An antibody Fv against the iron donor protein CyaY

The starting design is an antibody Fv that sits across an acidic loop and the neighbouring strands of its target, the bacterial iron donor protein CyaY. All structures and binding outcomes here are computed, not measured.

Target sequence: MDDAEFDHVARDELRNLEDAFEGIDPDEVEVSTSDGVLRLDLRDGTRIVINSHRAARQIWMAAVASAWHFDPAGEGVWRAPKTGEELRPTLQRLLQERIGLALSL

Starting design: VH: QVQLVQSGAEVKKPGSSVKVSCKASGYTFTSHRIHWVRQAPGQGLEWMGVINPSFGSADYNQRFKGRVTITADESTSTAYMELSSLRSEDTAVYYCARRDLVLKAFAYWGQGTLVTVSS VL: DIVMTQTPLSLSVTPGQPASISCRSSRSVLATDGIYLLHWYLQKPGQSPQLLIYKASNRFIGVPDRFSGSGSGTDFTLKISRVEAEDVGVYYCSQLLRTPRTFGQGTKLEIK

Predicted structure:
């Protein structure tokens, strides 16, 4: 879809991700949002940054030495074209691996 | 074995600023957040903010927005809380505190730093 | 902000008698892992706060078994089965689930 539709679906996803941490101890994951960038500061020193990129029509996530570029795949799914990885399962895996946090997204 | 040792008492004039230090020992400084809590005379405890020493990133109680800055110096294992534009209402004992990872509660407290703001 | 409301704000207790302090939160303090991030502290005269009860009901090491914590939802209670002279001070509950982290106003316990 056009830029306006992309912005809407991307902002909704970032808000949904932010809301998912509502019941998480902020000393396990400190969540902040600034200028459309969602930032997760994990207790082990890992920072996960998630933002939208309009020109690419993607949501980007960076953590440790890795980065993911997710395309909108319909029905709230965001998928990396190179690996087939999906945003929410990938984020769940990172949280589990880094700090043992089981979060259902 | 975990110890938090704070700087000494201060007397300040209204409109000035104060910077209180909290030196941590007995653990890996960057593996735990440091929180700041104040207590005005005869009053309760008020949370001011927290720093993650790994990032140097801080989060604040909005009541202090624009007046409080929390920082950390990894090389000296020391956290700092700076409060600017002091008012007489800022007269308080300022504590640093650390949570225990398992207990999730403030198990470790500094001895407190009295800051007196008077004209 | 989650408001933590303690009642009573002051207690005067005869030694050997029980005491009970209520803490009510304006919102849930239950983390997604099923743990209440609700803790109790005692501040004895002239001292820093010290941890008494963590996660609503667990005594910190060295805390006498006459102290107990209970509660669920938004209603929590600290009980002292038999008050002793060393229990004098101000008791605070806290929630550490949401920013800003907040404390109750405190309950001052005195011996009568």
């Amino acid at each position: 879809m056009d830029d306006a539709e992309f912005d809407h679906v991307a902002r909704d996803e970032l808000r949904n991700l932010e809301d998912a941490f509502e019941g998480i101890d902020p000393d396990e994951v400190e969540v902040s949002t600034s200028d459309g960038v969602l930032r997760l500061d994990l207790r082990d020193g890992t920072r996960i940054v998630i933002n939208s990129h309009r020109a690419a029509r993607q949501i980007w996530m960076a953590a440790v030495a890795s980065a993911w570029h997710f395309d909108p795949a319909g029905e709230g799914v965001w998928r990396a074209p190179k690996t087939g990885e999906e945003l929410r399962p990938t984020l769940q895996r990172l949280l589990q691996e880094r700090i043992g946090l089981a979060l259902s997204l | 074995q975990v110890q938090l040792v704070q700087s000494g008492a201060e007397v300040k004039k209204p409109g000035s600023s104060v910077k209180v230090s909290c030196k941590a020992s007995g653990y890996t400084f960057t593996s735990h957040r440091i929180h700041w809590v104040r207590q005005a005379p005869g009053q309760g405890l008020e949370w001011m903010g927290v720093i993650n020493p790994s990032f140097g990133s801080a989060d604040y109680n909005q009541r202090f927005k624009g007046r409080v800055t929390i920082t950390a110096d990894e090389s000296t294992s020391t956290a700092y809380m700076e409060l600017s534009s002091l008012r007489s209402e800022d007269t308080a004992v300022y504590y640093c505190a650390r949570r225990d990872l398992v207990l999730k509660a403030f198990a470790y407290w500094g001895q407190g730093t009295l800051v007196t703001v008077s004209s | 902000d989650i408001v933590m409301t303690q009642t009573p704000l002051s207690l005067s207790v005869t030694p050997g008698q029980p005491a009970s302090i209520s803490c009510r939160s304006s919102r849930s303090v239950l983390a997604t892992d099923g743990i209440y991030l609700l803790h109790w502290y005692l501040q004895k005269p002239g001292q820093s706060p010290q941890l008494l009860i963590y996660k609503a009901s667990n005594r910190f090491i060295g805390v006498p078994d006459r102290f107990s914590g209970s509660g669920s939802g938004t209603d929590f209670t600290l009980k002292i089965s038999r008050v002793e002279a060393e229990d004098v001070g101000v008791y605070y509950c806290s929630q550490l689930l949401r920013t800003p982290r907040t404390f109750g106003q405190g309950t001052k316990l005195e011996i009568k």

Numbering runs sequentially along each chain, and binder residues are marked heavy or light. Heavy Arg33, His35 and Arg99 and light Arg101 gather around target Asp27, while heavy Lys104 pairs with target Glu28. To one side, light Thr32, Leu37, Leu97 and Arg98 cover the target from Glu22 to Asp25. To the other, heavy Phe55 lies against target Asp41, Gly45, Thr46 and Arg47. Each mutant is made from, and compared with, the best design so far, called the template.

1. If I introduce light Leu97Trp, does binding go down? Prediction: Yes, it drops sharply. This CDR-L3 leucine rests against target Gly23, and with tryptophan the complex has no reliable modelled arrangement. The large ring may not fit so close to the target backbone. The template keeps its leucine.

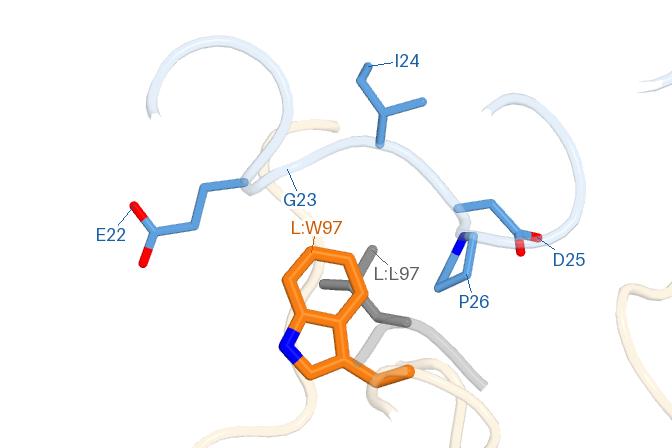
Light Leu97Trp beside target Glu22 to Pro26, with the old side chain gray, the new one orange and target residues blue. Only one of the repeated predictions is pictured each time, with dashes for its possible hydrogen bonds; the text goes by what most predictions agree on, which may be fewer bonds.

2. Does heavy Lys104Asn compromise binding? Prediction: Yes, severely. The lysine in CDR-H3 forms a salt bridge with target Glu28, whereas the mutant cannot be placed with confidence. Asparagine is shorter and neutral, so the loss of positive charge near an acidic loop is a plausible cause. The edit is dropped.

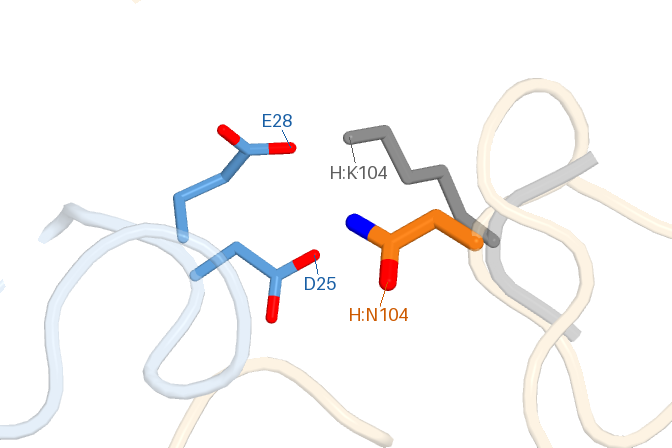
Heavy Lys104Asn, laid onto the template's pose, near target Asp25 and Glu28.

3. Had the binder carried light Arg101Tyr, would it hold the target more firmly? Prediction: No, far less firmly. From CDR-L3, the arginine lies against target Pro26 and pairs with target Asp27. Tyrosine offers a packing surface but no charge, which may be why the mutant finds no convincing position. Arginine stays.

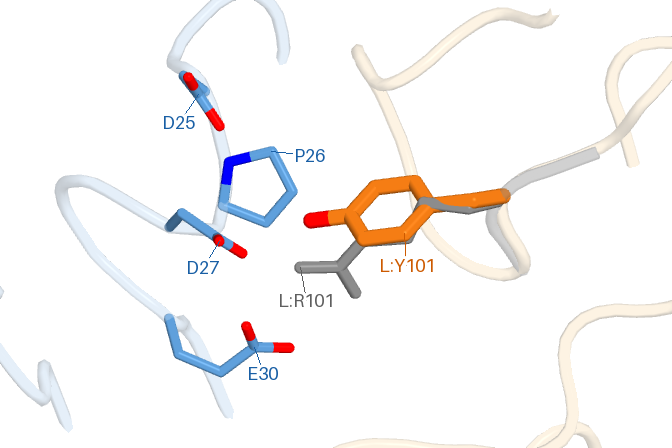
Light Arg101Tyr, overlaid on the template's pose, near target Pro26, Asp27 and Glu30.

4. Would heavy Arg99Tyr hurt the binder's grip? Prediction: Yes, it would weaken it. This CDR-H3 arginine makes salt bridges to target Asp25 and Asp27, which a neutral ring cannot do. That is the likely cost, although the mutant's placement is too uncertain to show new contacts. The template is unchanged.

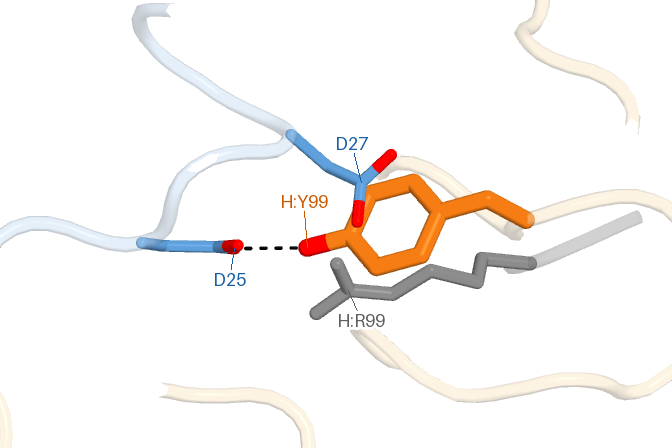
Heavy Arg99Tyr beside target Asp25 and Asp27.

5. If I introduce light Arg101Trp, does binding fall? Prediction: Yes, steeply. In place of the arginine's contacts with target Pro26 and Asp27, there is no dependable pose to inspect. A larger ring does no more good than tyrosine, suggesting that aromatic bulk cannot replace charge here. The edit is set aside.

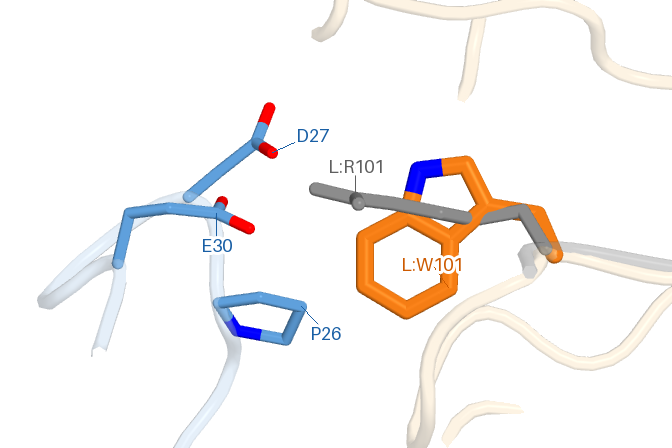
Light Arg101Trp, laid onto the template's pose, near target Pro26, Asp27 and Glu30.

6. Does light Leu96Lys compromise binding? Prediction: No, binding is about the same. The CDR-L3 leucine only grazes target Asp25 and Pro26, while lysine forms a salt bridge with target Asp27. Heavy Arg99 also gains a bridge to target Glu28 but comes near the like charge of target Arg43. Gains and costs may cancel, and the template keeps leucine.

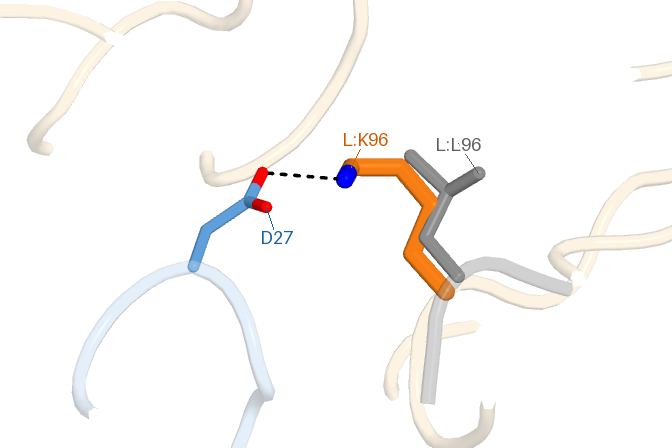
Light Leu96Lys beside target Asp27.

7. With heavy Phe55Ile, light Leu97Tyr and light Arg101Leu together, would the binder hold on more firmly? Prediction: No, much less firmly. The original residues meet the target around Gly45, at Gly23, and at Pro26 and Asp27, respectively. The mutant has no trustworthy pose. Earlier results cast suspicion on both light edits, but the blame cannot be divided. None is kept.

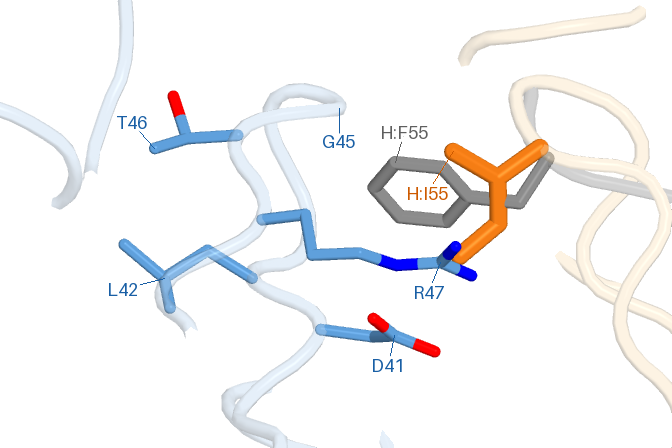
Heavy Phe55Ile, overlaid on the template's pose, near target Asp41, Gly45 and Arg47.

8. Would heavy Lys104His hurt the grip on the target? Prediction: Yes, it would weaken it greatly. Lysine reaches target Glu28, but the histidine mutant settles into no clear position. Like asparagine, histidine is shorter and, at neutral pH, mostly uncharged, which again points to a need for reach or positive charge. Lysine stays.

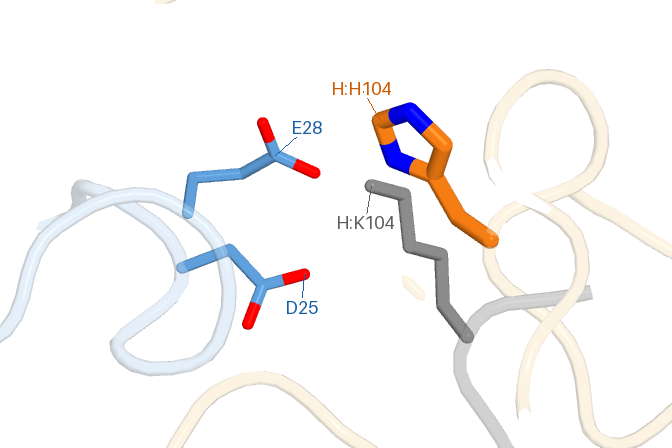
Heavy Lys104His beside target Asp25 and Glu28.

9. If I introduce heavy Arg33Asp, does binding go down? Prediction: Yes, by a large margin. This CDR-H1 arginine lies against target Asp27 and hydrogen bonds to the target backbone at Asp27 and Asp41. Aspartate cannot donate those bonds and is probably repelled by the nearby acids. No reliable pose emerges, and the edit is dropped.

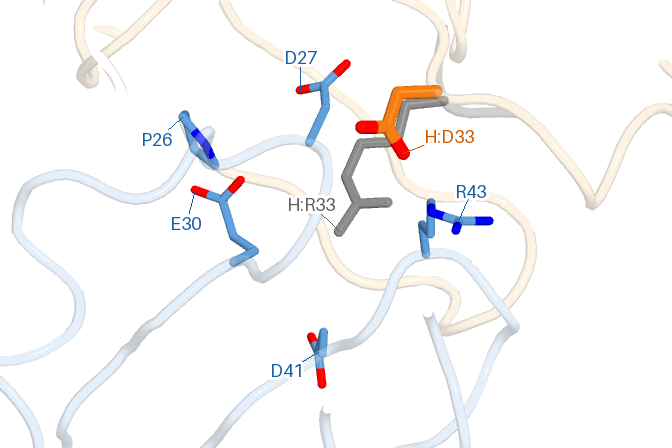
Heavy Arg33Asp, laid onto the template's pose, near target Asp27, Glu30 and Asp41.

10. Does heavy Ser54Ile compromise binding? Prediction: It doesn't; it strengthens it. The serine in CDR-H2 hardly reaches target Gly45, whereas isoleucine packs against it. Glycine leaves its backbone accessible, and a larger nonpolar side chain probably covers that surface better. This mutant becomes the template.

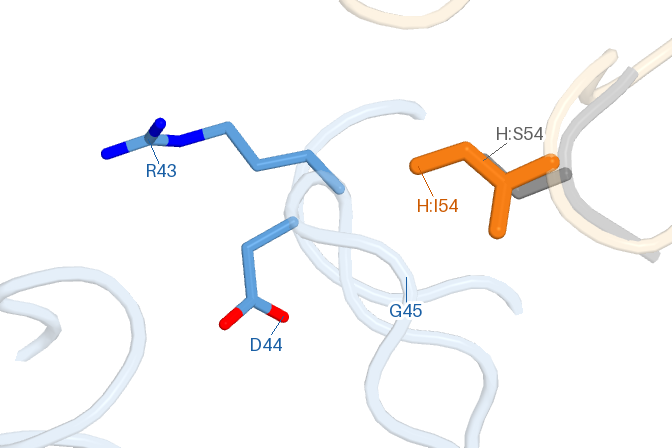
Heavy Ser54Ile beside target Arg43, Asp44 and Gly45.

11. Had the binder carried heavy Arg99Lys, light Leu37Arg and light Thr99Gln, would it hold on more firmly? Prediction: No, about as firmly as before. Heavy Lys99 preserves the salt bridges to target Asp25 and Asp27, suggesting that charge is what counts there. Light Arg37, in CDR-L1, loses the leucine's contact with target Asp25, while light Gln99, in CDR-L3, packs against target Pro26, which threonine only brushes. Nearby, light Arg101 gains a bridge to target Asp25 but leaves target Pro26, and light Leu97 leaves target Gly23. These shifts may offset one another, and none of the edits is carried forward.

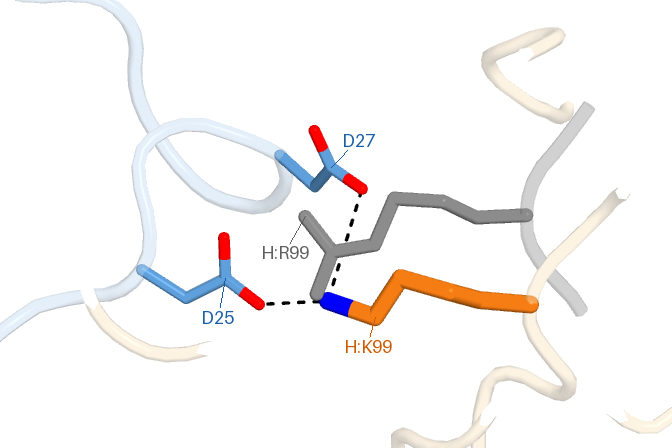
Heavy Arg99Lys beside target Asp25 and Asp27.

12. Would heavy Phe55Gly hurt the binder's grip? Prediction: No, it would improve it greatly. The CDR-H2 ring covers target Asp41, Gly45, Thr46 and Arg47, and glycine makes no lasting contact in its place. However, heavy Arg33 gains a salt bridge with target Asp41, and heavy Asn52 gains hydrogen bonds to target Asp41 and the backbone of target Leu42. Removing the ring seems to let these polar groups close in. Heavy His35 loses its bond to target Asp27 and heavy Lys104 its bridge to target Glu28, so that particular bridge appears dispensable in this setting. The edit joins heavy Ser54Ile in the template.

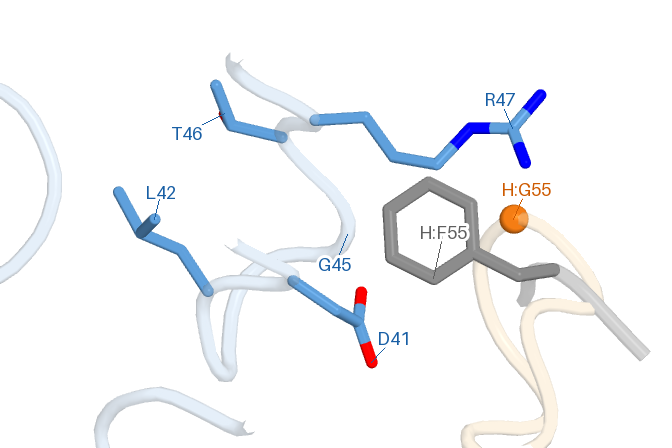
Heavy Phe55Gly beside target Asp41, Leu42, Gly45, Thr46 and Arg47.

13. If I introduce heavy Ser57Val, does binding go down? Prediction: No, it holds steady. In the current template, this CDR-H2 serine touches target Asp41 and hydrogen bonds to target Arg47. Valine packs against both, apparently an even trade for the hydrogen bond. The template stays as it is.

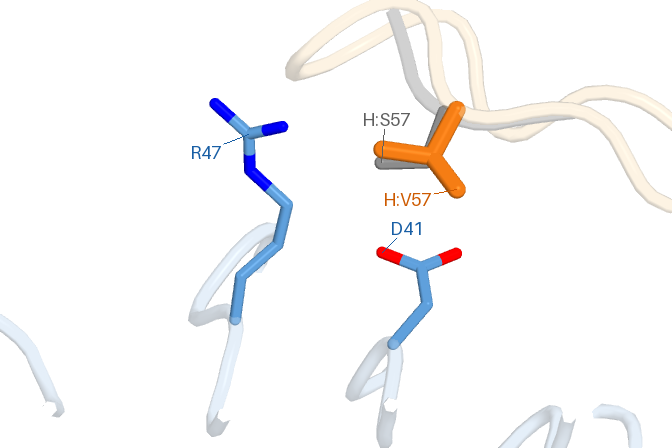
Heavy Ser57Val beside target Asp41 and Arg47.

14. Does light Leu97Gln compromise binding? Prediction: Yes, binding is weaker. Leucine sits against target Gly23, while glutamine merely skims the target from Glu22 to Pro26. Elsewhere, heavy Arg33 loses a salt bridge with target Asp27, and heavy Lys65 gains a hydrogen bond to target Ser34. Taken with the tryptophan result, this suggests a site for a medium-sized nonpolar side chain. Leucine stays.

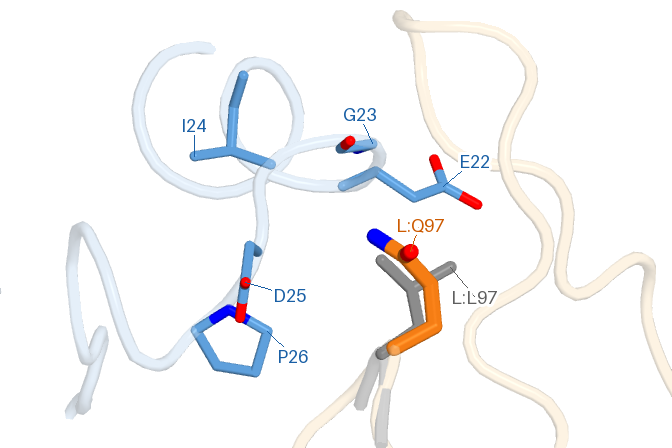
Light Leu97Gln beside target Glu22 to Pro26.

15. With light Arg101Ala, would the binder hold the target more firmly? Prediction: No, far less firmly. In this template the arginine rests on target Pro26 and pairs with target Glu30, and alanine keeps neither contact. Heavy Ser57 also loses its bond to target Arg47, and light Arg98 its packing against target Glu22. Since small and large replacements both fare badly, the missing arginine is a likelier cause than crowding. The edit is dropped.

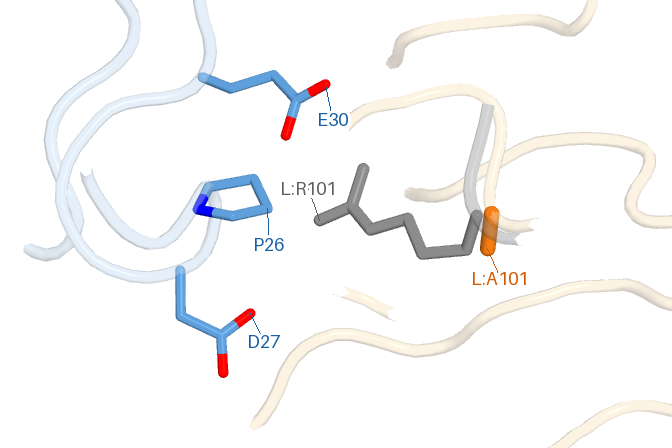
Light Arg101Ala beside target Pro26, Asp27 and Glu30.

16. Would heavy Ser57Gly, light Arg27Lys and light Thr99Ser together hurt the grip? Prediction: No, they would improve it. Each gives up a polar contact: heavy 57 its hydrogen bond to target Arg47, light 27 in CDR-L1 its salt bridge with target Glu22, and light 99 its hydrogen bond to target Glu30. In return, heavy Val50 packs against target Glu30, and the backbone of heavy Gly55 bonds to target Arg47. Smaller side chains may let the Fv settle better, but the contacts do not fully explain the gain, and no single edit can be credited. All three enter the template.

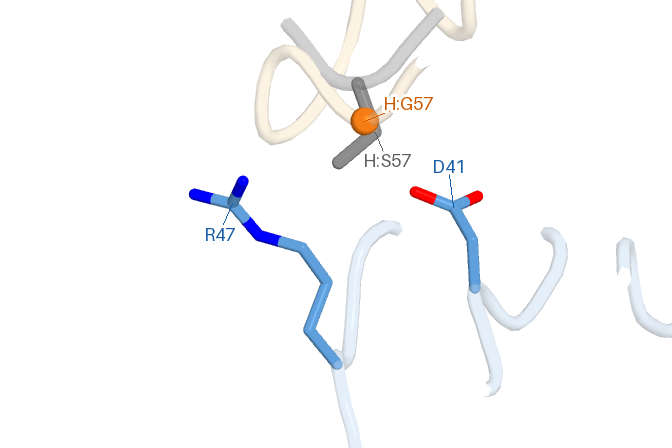
Heavy Ser57Gly beside target Asp41 and Arg47.

17. If I introduce heavy Gly55Arg, light Leu37Ser and light Arg101Asn, does binding go down? Prediction: Yes, it drops sharply. Heavy Arg55 meets target Gly45 but loses the backbone bond to target Arg47. Light Ser37 lets go of target Asp25, and light Asn101 of target Pro26 and Glu30. Heavy Arg33 loses its packing and salt bridge with target Asp27, although heavy Arg99 gains a bridge there. Removing light Arg101 could be enough to explain the drop, but this mutant does not isolate it. None is kept.

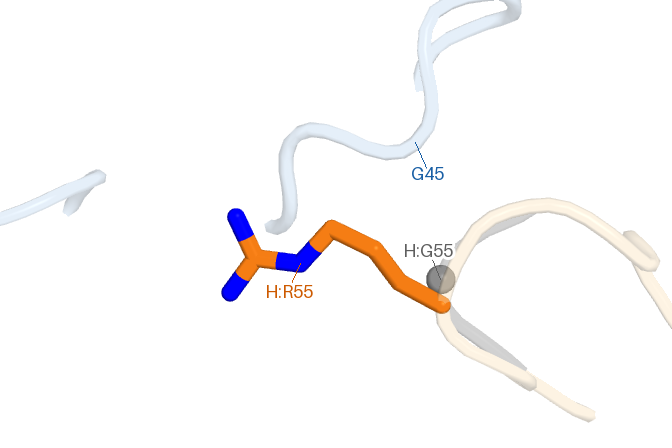
Heavy Gly55Arg beside target Gly45.

18. Does light Leu37Arg on its own compromise binding? Prediction: No, binding is essentially unchanged. Arginine keeps the leucine's packing against target Asp25 and adds a salt bridge to it. Heavy Arg99 gains a bridge to target Asp27, but heavy Arg33 loses its bridge and packing there. The added charge seems to reshuffle the pairings without net benefit, so leucine stays.

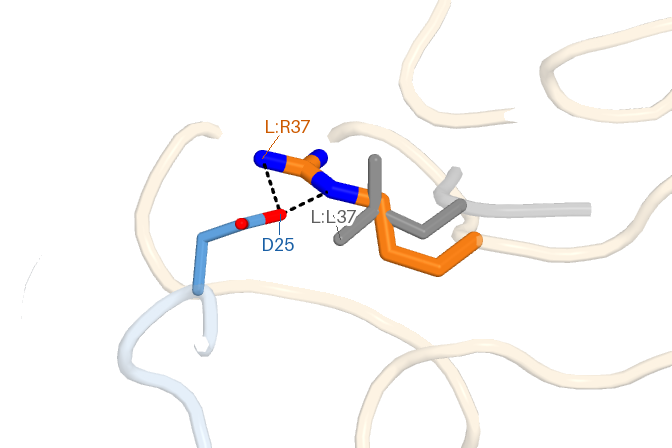
Light Leu37Arg beside target Asp25.

The best design overall is mutant 16, which carries heavy Ser54Ile, Phe55Gly and Ser57Gly with light Arg27Lys and Thr99Ser. It is predicted to bind far better than the starting design, and its interface is modelled with confidence.

Final design: VH: QVQLVQSGAEVKKPGSSVKVSCKASGYTFTSHRIHWVRQAPGQGLEWMGVINPIGGGADYNQRFKGRVTITADESTSTAYMELSSLRSEDTAVYYCARRDLVLKAFAYWGQGTLVTVSS VL: DIVMTQTPLSLSVTPGQPASISCRSSKSVLATDGIYLLHWYLQKPGQSPQLLIYKASNRFIGVPDRFSGSGSGTDFTLKISRVEAEDVGVYYCSQLLRSPRTFGQGTKLEIK

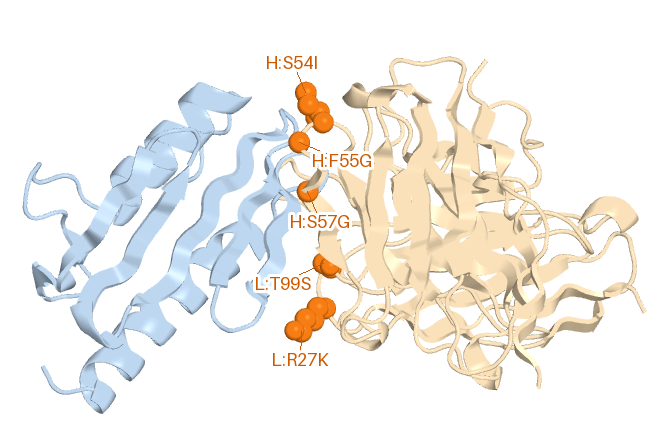
The whole final complex, with the target pale blue, the binder pale orange and side chains that differ from the start as orange spheres.

The predictions favor a binder that meets the target's acidic loop with well-placed positive charges. Heavy Arg33 engages target Asp27 and Asp41, and light Arg101 engages target Pro26 and Glu30; every mutant that replaces either fares far worse. Heavy 99, facing target Asp25, suits arginine, with lysine tolerated in one combination. Heavy 104 favors lysine over asparagine or histidine, at least in the starting design. Light Arg98 pairs with target Glu22 and light Thr32 bonds to the backbone of target Gly23, though neither is tested by an edit.

Around these charges, the predictions favor modest nonpolar side chains: leucine at light 97 against target Gly23, and isoleucine at heavy 54 by target Asp44 and Gly45. Glycine at heavy 55 appears to give heavy Arg33 and Asn52 better access to target Asp41, while heavy 57 accepts several small residues. The things to avoid are neutral or acidic replacements for the key basic residues, a bulky or polar side chain at light 97, and a large ring at heavy 55. Extra positive charge at light 37 or 96 brings no predicted gain, even when it forms a new salt bridge.